# Designing a nanobody against ribosomal protein bS18

The target is the bacterial small ribosomal subunit protein bS18: MAGRKGGRGKRRKVCYFTANNITHIDYKDVDLLKKFISERGKILPRRVTGTSAKYQRKLTVAIKRARQMALLPYVADE

The starting nanobody, numbered sequentially along its chain, is: QVQLQESGGGLVQAGGSLRLSCAAAGRLFSDTSMGWFRQAPGKEREFVGTMRWGDGTTYYADSVKGRFIISRDNAKNTVYLQMNSLKPEDTAVYYCAAVQFDSSYRRWQQYWGQGTQVTVSS

Computed backbone of the complex, before any changes:
Amino acid sequence: MAGRKGGRGKRRKVCYFTANNITHIDYKDVDLLKKFISERGKILPRRVTGTSAKYQRKLTVAIKRARQMALLPYVADE
Amino acid sequence: QVQLQESGGGLVQAGGSLRLSCAAAGRLFSDTSMGWFRQAPGKEREFVGTMRWGDGTTYYADSVKGRFIISRDNAKNTVYLQMNSLKPEDTAVYYCAAVQFDSSYRRWQQYWGQGTQVTVSS
């Protein structure tokens, strides 16, 4: 198939935190954190969102903290 | 899909100021970030600063903090980089970049402009 690898005029998938030089993930930033959970409330894996391994760990902590503070839902089916 | 166009580059004396503009074509969302990278000859591209579109939250590289200010004009879908107290070390091609969420794939995409040359003479 003719799908050339490499971004000839293409947008690139990136880690949001790395691309923005963000080193601290605020658990109160609910609008942002919602982009990293599914409709059912599960934390999305890094292969889906493009999040680096380093920031996936920090992101997970922030999301769990937000759940504890009732800012984000727990998983609906669990 | 976001298309970016930089302008405002040029030659400036050390200690001077210059303002770069980056106009975005396409819809911007509140969690989209827009900002700036730069690349000097023979060096890797480096982060300069970024702004979250919706609330104006900014992040800056330590090397430019206090000298460079990012601002925006919502009506024009434009972000600005005000560069003050310029040094020869600031000489580079400056690139506008945007990071925007693709809700269909639940992932962040990065878009780049073509770059604008800034030259700071001693």

Every structure and outcome here is a computer prediction, and none is a laboratory measurement.

Step 1. The F101W+Q109F variant is predicted to bind about as well as the starting nanobody, which remains the parent sequence. Both substitutions are in CDR3. W101 keeps the contact F101 makes with target K35 and also reaches T49, while F109 extends from target R11 to R12 and K13. Elsewhere, binder R107 and Y111 gain hydrogen bonds, but R106 loses target L44 and R107 loses T49. The gains and losses may simply cancel.

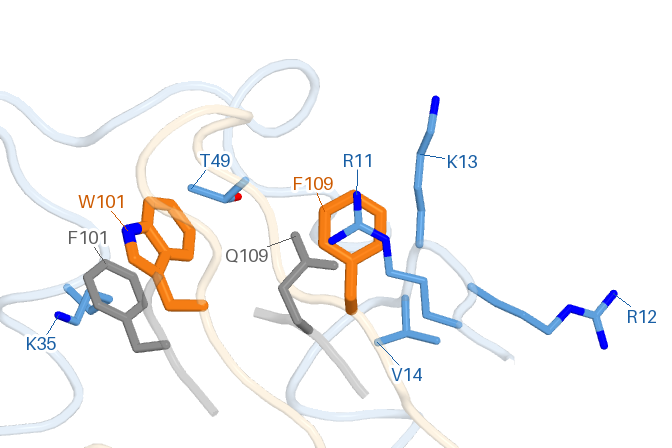
Q109F and F101W near target R11, R12, K13, V14, K35 and T49, with old side chains in gray, new ones in orange and target residues in blue. Dashes in these pictures mark polar contacts in a single prediction; the text goes by what most predictions agree on, which may be fewer bonds.

Step 2. With Y59F+Y105D introduced, predicted affinity falls, and the pair is dropped. In CDR2, F59 lies against target I22 just as the tyrosine does. In CDR3, Y105 only grazes target V48, and D105 makes no lasting contact. Losing the ring at 105 could be the cost, but the missing hydroxyl at 59 cannot be ruled out.

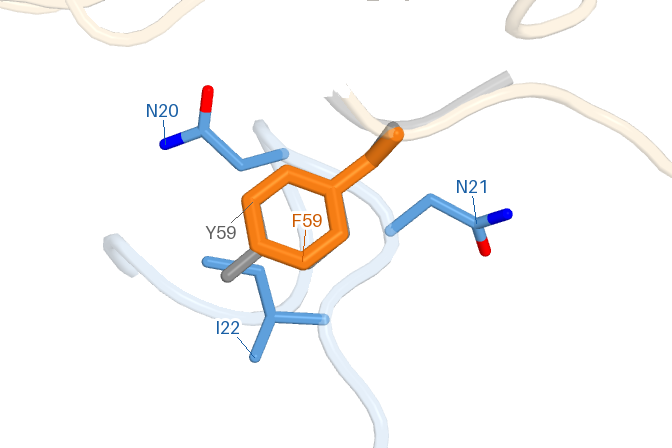
Y59F beside target N20, N21 and I22.

Step 3. Predicted affinity for the F101H variant goes up, and it becomes the parent sequence. Histidine rests against target K35, as phenylalanine does, so the contacts alone do not explain the gain. A smaller, more polar ring may be a better neighbor for a lysine, whose greasy stem ends in a charged tip.

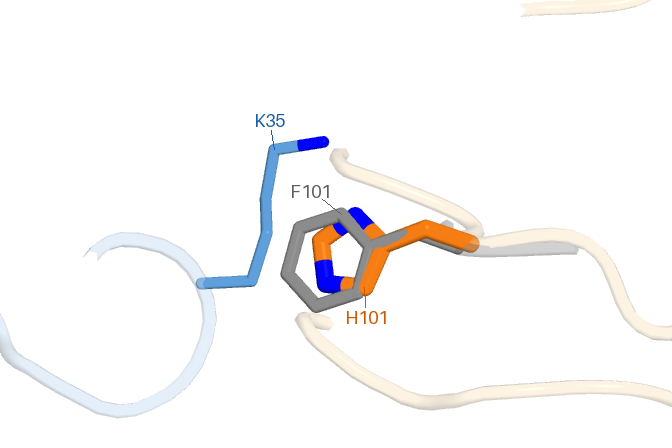
F101H next to target K35.

Step 4. With R107I+Q109I in place, the binder's hold on the target is expected to stay about the same, so the parent sequence stands. In CDR3, I107 keeps the arginine's contact with target K13 but gives up T49, and I109 takes over the glutamine's place against R11. Neither polar side chain seems essential, perhaps because these positions mainly meet the hydrocarbon stems of the target's basic residues.

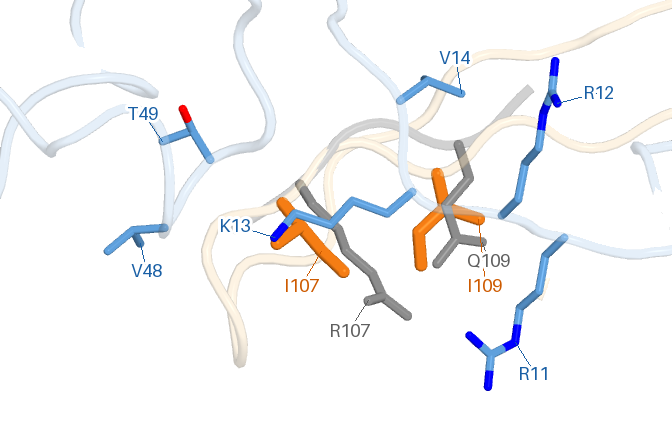
R107I and Q109I among target R11, R12, K13, V14, V48 and T49.

Step 5. The S33D+R52K variant is predicted to be a far weaker binder and is set aside. In the parent sequence, S33 in CDR1 hydrogen bonds to target N20, and R52 in CDR2 forms a salt bridge with target D29. The variant has no reliable docking position. Aspartate may be a poor fit beside N20, or lysine may lack the reach and forked tip that let arginine pair with D29.

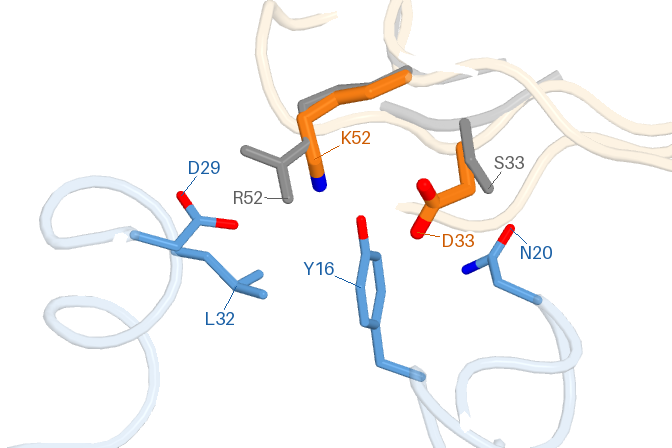
S33D and R52K laid onto the earlier design's pose, near target Y16, N20, D29 and L32.

Step 6. With Q109H+Q110H introduced, computed affinity drops, and neither substitution is kept. The two CDR3 glutamines lie against target R11 and V14, respectively. The variant docks differently, with H109 making no lasting contact and H110 hydrogen bonding to the backbone of target A70 and L71. These bonds belong to another binding arrangement, so they do not reinforce the original interface.

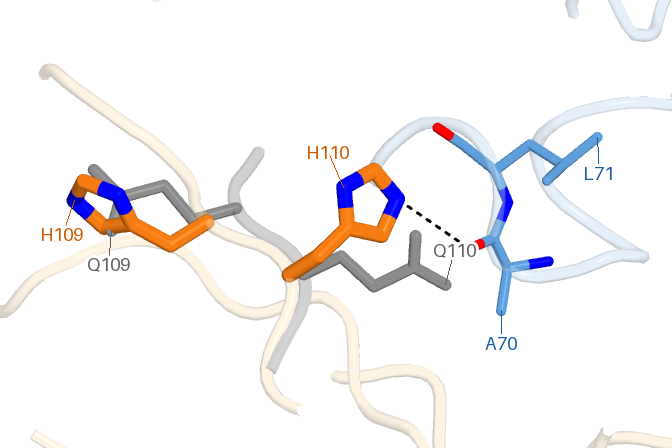
Q110H and Q109H near target A70 and L71, with the old binder laid onto the new pose.

Step 7. Predicted affinity for the R52G variant goes down sharply, and arginine stays. Glycine has no side chain to pair with target D29, and the complex no longer takes a well-defined shape. This single substitution shows how much the model depends on R52. Its salt bridge is the likely reason, though glycine may also make CDR2 floppier.

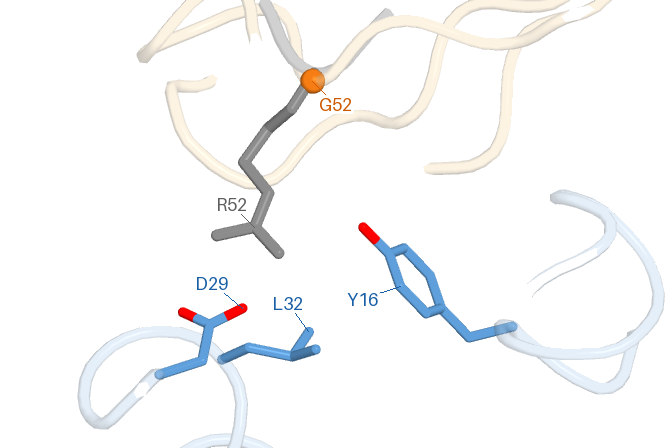
R52G laid onto the earlier design's pose, near target Y16, D29 and L32.

Step 8. With T50H+Q110Y present, the binder's modelled hold loosens greatly, and the pair is discarded. T50 in CDR2 nestles against target N20 and hydrogen bonds to it, while Q110 sits against target V14. With rings at both positions, no convincing complex emerges. Crowding is a reasonable guess, but it could arise at either site.

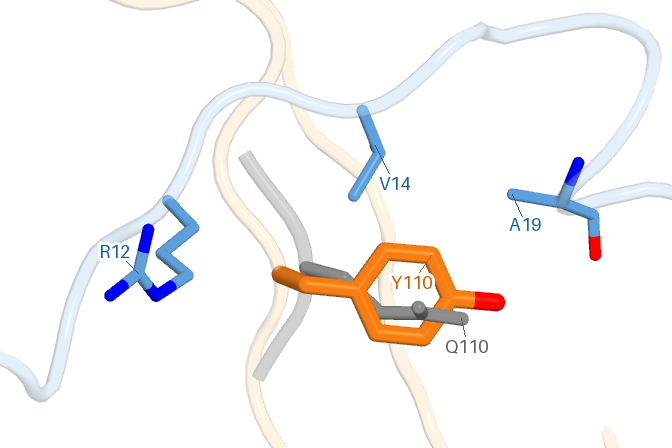
Q110Y laid onto the earlier design's pose, near target R12, V14 and A19.

Step 9. The R106Y variant is predicted to be about as effective a binder as the parent sequence, which is retained. Like the arginine, Y106 in CDR3 leans on target L44, and it also hydrogen bonds to target E39. The position apparently does not need a positive charge, and the added bond brings no clear benefit.

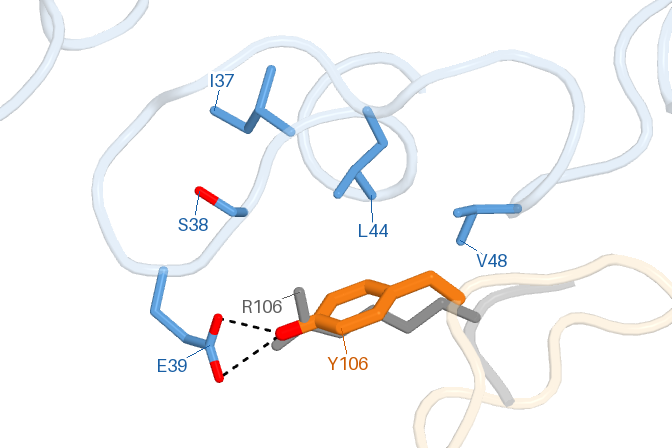
R106Y near target I37, S38, E39, L44 and V48.

Step 10. With T50S+R107I introduced, predicted affinity rises, and both substitutions enter the parent sequence. S50 stays against target N20 and hydrogen bonds to its backbone. I107 keeps target K13 and trades T49 for R11. Binder S33 now also presses against N20, and Y105 takes over from Y111 against R11.

A smaller residue at 50 may let N20 settle closer, while isoleucine removes a positive charge from beside a basic loop. R107I was also part of a neutral pair in step 4, which hints at a role for T50S, but neither substitution is tested alone.

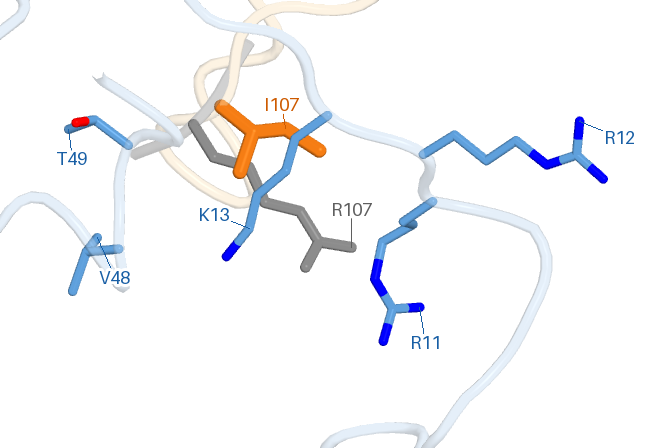
R107I near target R11, R12, K13, V48 and T49.

Step 11. Predicted affinity for the I107Q+Q110W variant goes down steeply, and the parent sequence is unchanged. I107 lies against target R11 and K13, and Q110 against V14, but the variant cannot be placed on the target with any confidence. This is the third losing pair with a ring at 110. That suggests limited room there, although the loss of isoleucine could also contribute.

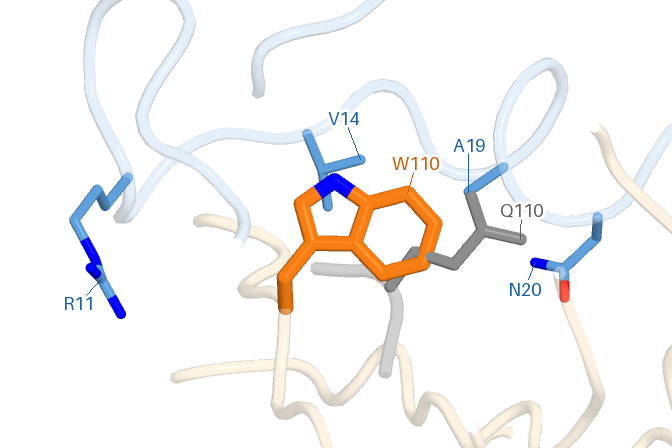
Q110W near target R11, V14, A19 and N20.

Step 12. With Y105L in place, the binder's hold is expected to loosen, so tyrosine is kept. Y105 lies against target R11, whereas leucine leaves that residue and merely brushes V48. Binder S50 also loses its close fit with target N20. A flat aromatic ring is probably a better partner for arginine than a branched aliphatic chain, which would also fit the decline in step 2.

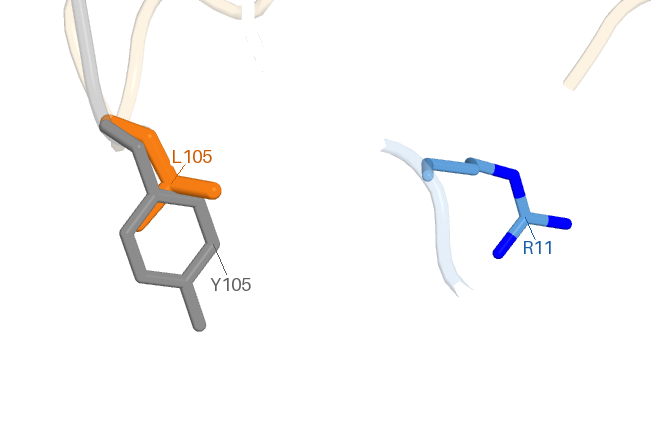
Y105L beside target R11.

Step 13. The S33R+Q110R variant is predicted to be a weaker binder and is not carried forward. Both arginines reach further than the residues they replace: R33 adds target I22 to its contact with N20, and R110 adds A19 to V14. Binder V99 comes up against N20 while S50 loses its snug contact there. The wider reach may be outweighed by a disturbed fit around N20, or by extra positive charge facing an already basic target.

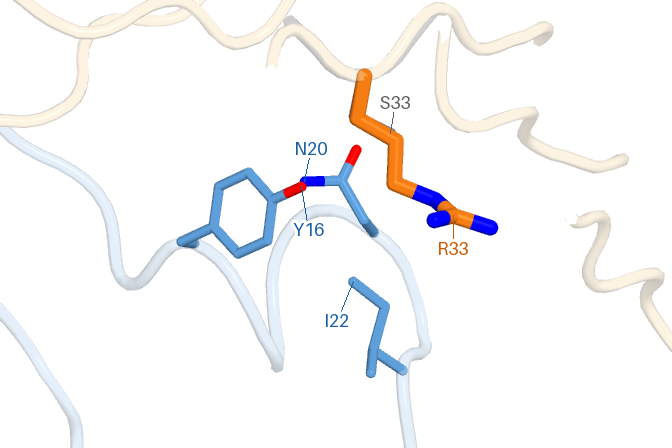
S33R near target Y16, N20 and I22.

Step 14. With W108R introduced, computed affinity plunges, and the substitution is rejected. W108 in CDR3 fits against target Y16, L32, K35 and F36, while its backbone hydrogen bonds to the backbone of V14. The variant docks elsewhere, with R108 touching target V30 and P73 and bonding to the backbone of L71. A charged, flexible side chain presumably cannot stand in for a broad ring on this largely hydrophobic patch.

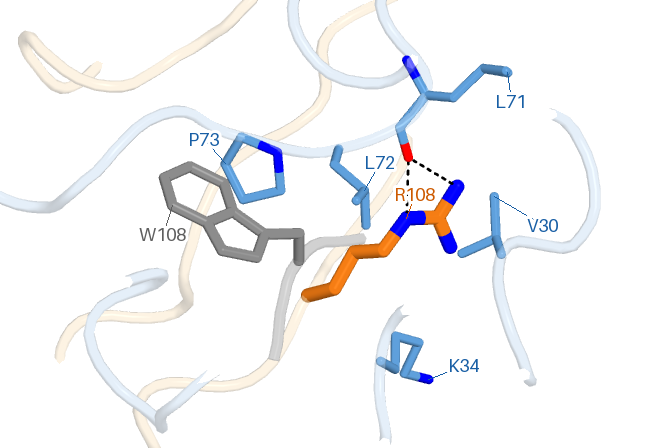
W108R near target V30, K34, L71, L72 and P73, with the old binder laid onto the new pose.

Step 15. Predicted affinity for the W108Y variant goes down a long way, and tryptophan stays. The contacts with target Y16, L32, K35 and F36 give way to a complex with no dependable arrangement. Being aromatic is evidently not enough. The site seems to need the size and shape of tryptophan's fused rings, which may also hold the backbone in position against target V14.

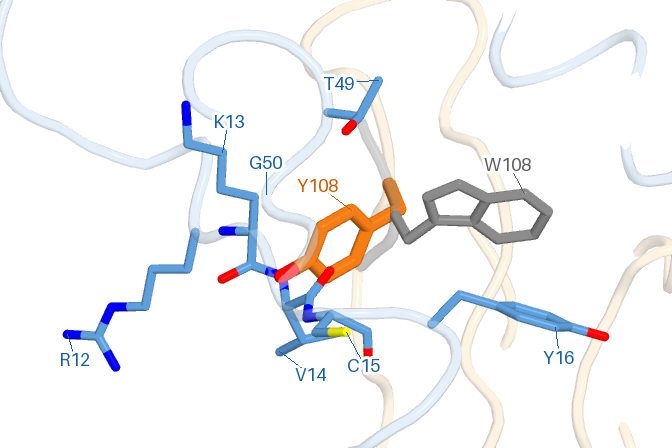
W108Y laid onto the earlier design's pose, near target R12, K13, V14, C15, Y16, T49 and G50.

Step 16. With D55S+R106K present, the binder's hold is predicted to tighten, and this variant becomes the parent sequence. Position 55 in CDR2 has no lasting target contact before or after. K106 stays against target L44 but lacks the salt bridge that R106 makes with E39 in the preceding design. Meanwhile, binder F37 in the framework and V99 in CDR3 close in on target N20. The gain may come from that indirect adjustment, and it cannot be assigned to either substitution alone.

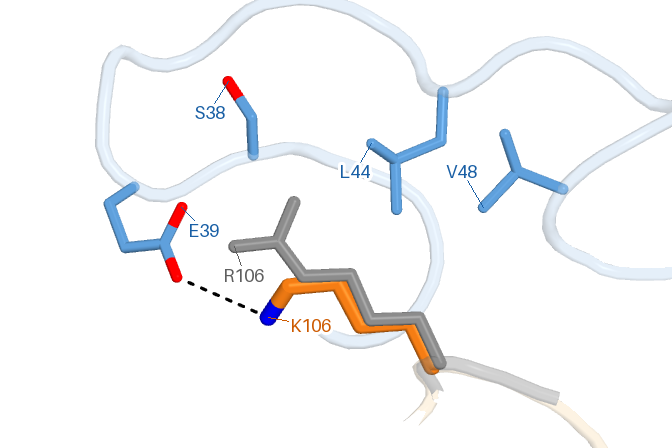
R106K near target S38, E39, L44 and V48.

Step 17. The H101Y variant is predicted to be a weaker binder, so histidine is retained. Tyrosine still rests against target K35, but binder K106 loses its contact with L44. The larger ring may nudge CDR3 out of place. Since histidine also beats phenylalanine here, its compact size could matter more than polarity alone.

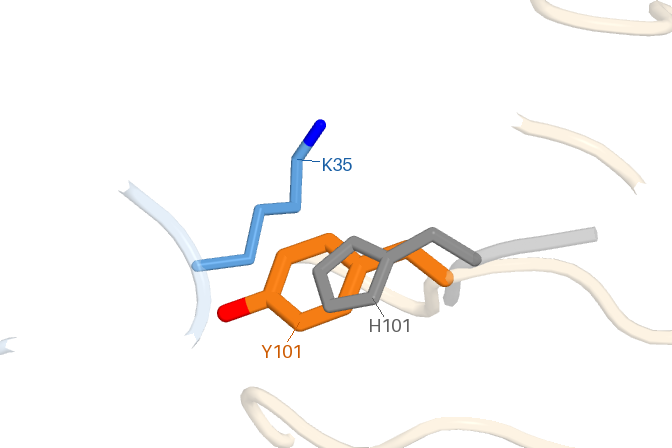
H101Y next to target K35.

The best design overall comes from step 16 and carries T50S+D55S+F101H+R106K+R107I. It is predicted to bind far better than the starting nanobody, with a confidently modelled interface.

Its sequence is: QVQLQESGGGLVQAGGSLRLSCAAAGRLFSDTSMGWFRQAPGKEREFVGSMRWGSGTTYYADSVKGRFIISRDNAKNTVYLQMNSLKPEDTAVYYCAAVQHDSSYKIWQQYWGQGTQVTVSS

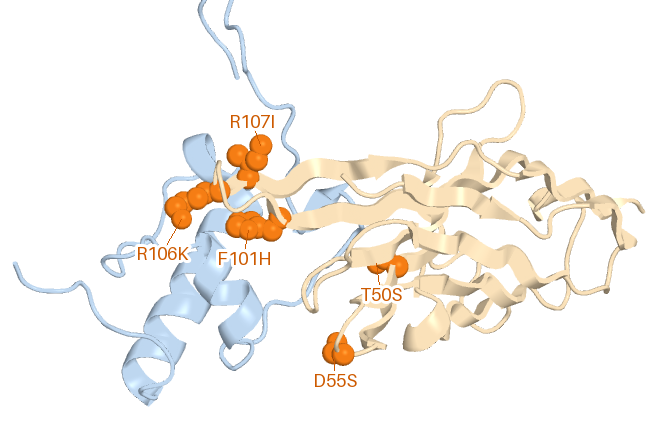
The whole final complex, with the target in pale blue, the binder in pale orange and the side chains that differ from the start as orange spheres.

The predictions favor a binder built on two anchors. One is tryptophan at 108, set against target Y16, L32, K35 and F36, with its backbone bonded to V14. The other is arginine at 52, paired with target D29. Every variant that replaces either fares far worse.

Around target N20, the models favor small hydroxyl side chains at binder 33 and 50, both serine in the best design, with F37, F47 and V99 completing the fit. Target K35 is best served by a compact histidine at binder 101, alongside a salt bridge from binder D31. The target's basic R11 to K13 loop pairs well with uncharged partners, namely tyrosine at 105 and isoleucine at 107, though the latter is only tested in pairs. Position 106 is more forgiving: arginine, tyrosine and lysine can all lie against target L44, and a salt bridge to E39 appears optional.

Beyond protecting the anchors, the predictions argue against leucine at 105 and tyrosine at 101. With less certainty, because the substitutions come in pairs, they also discourage charge at 33, a ring at 50, and a ring or arginine in place of Q110, which touches target V14 and hydrogen bonds to N20 in the final model. Larger side chains that simply touch more of this target bring no predicted gain in these steps.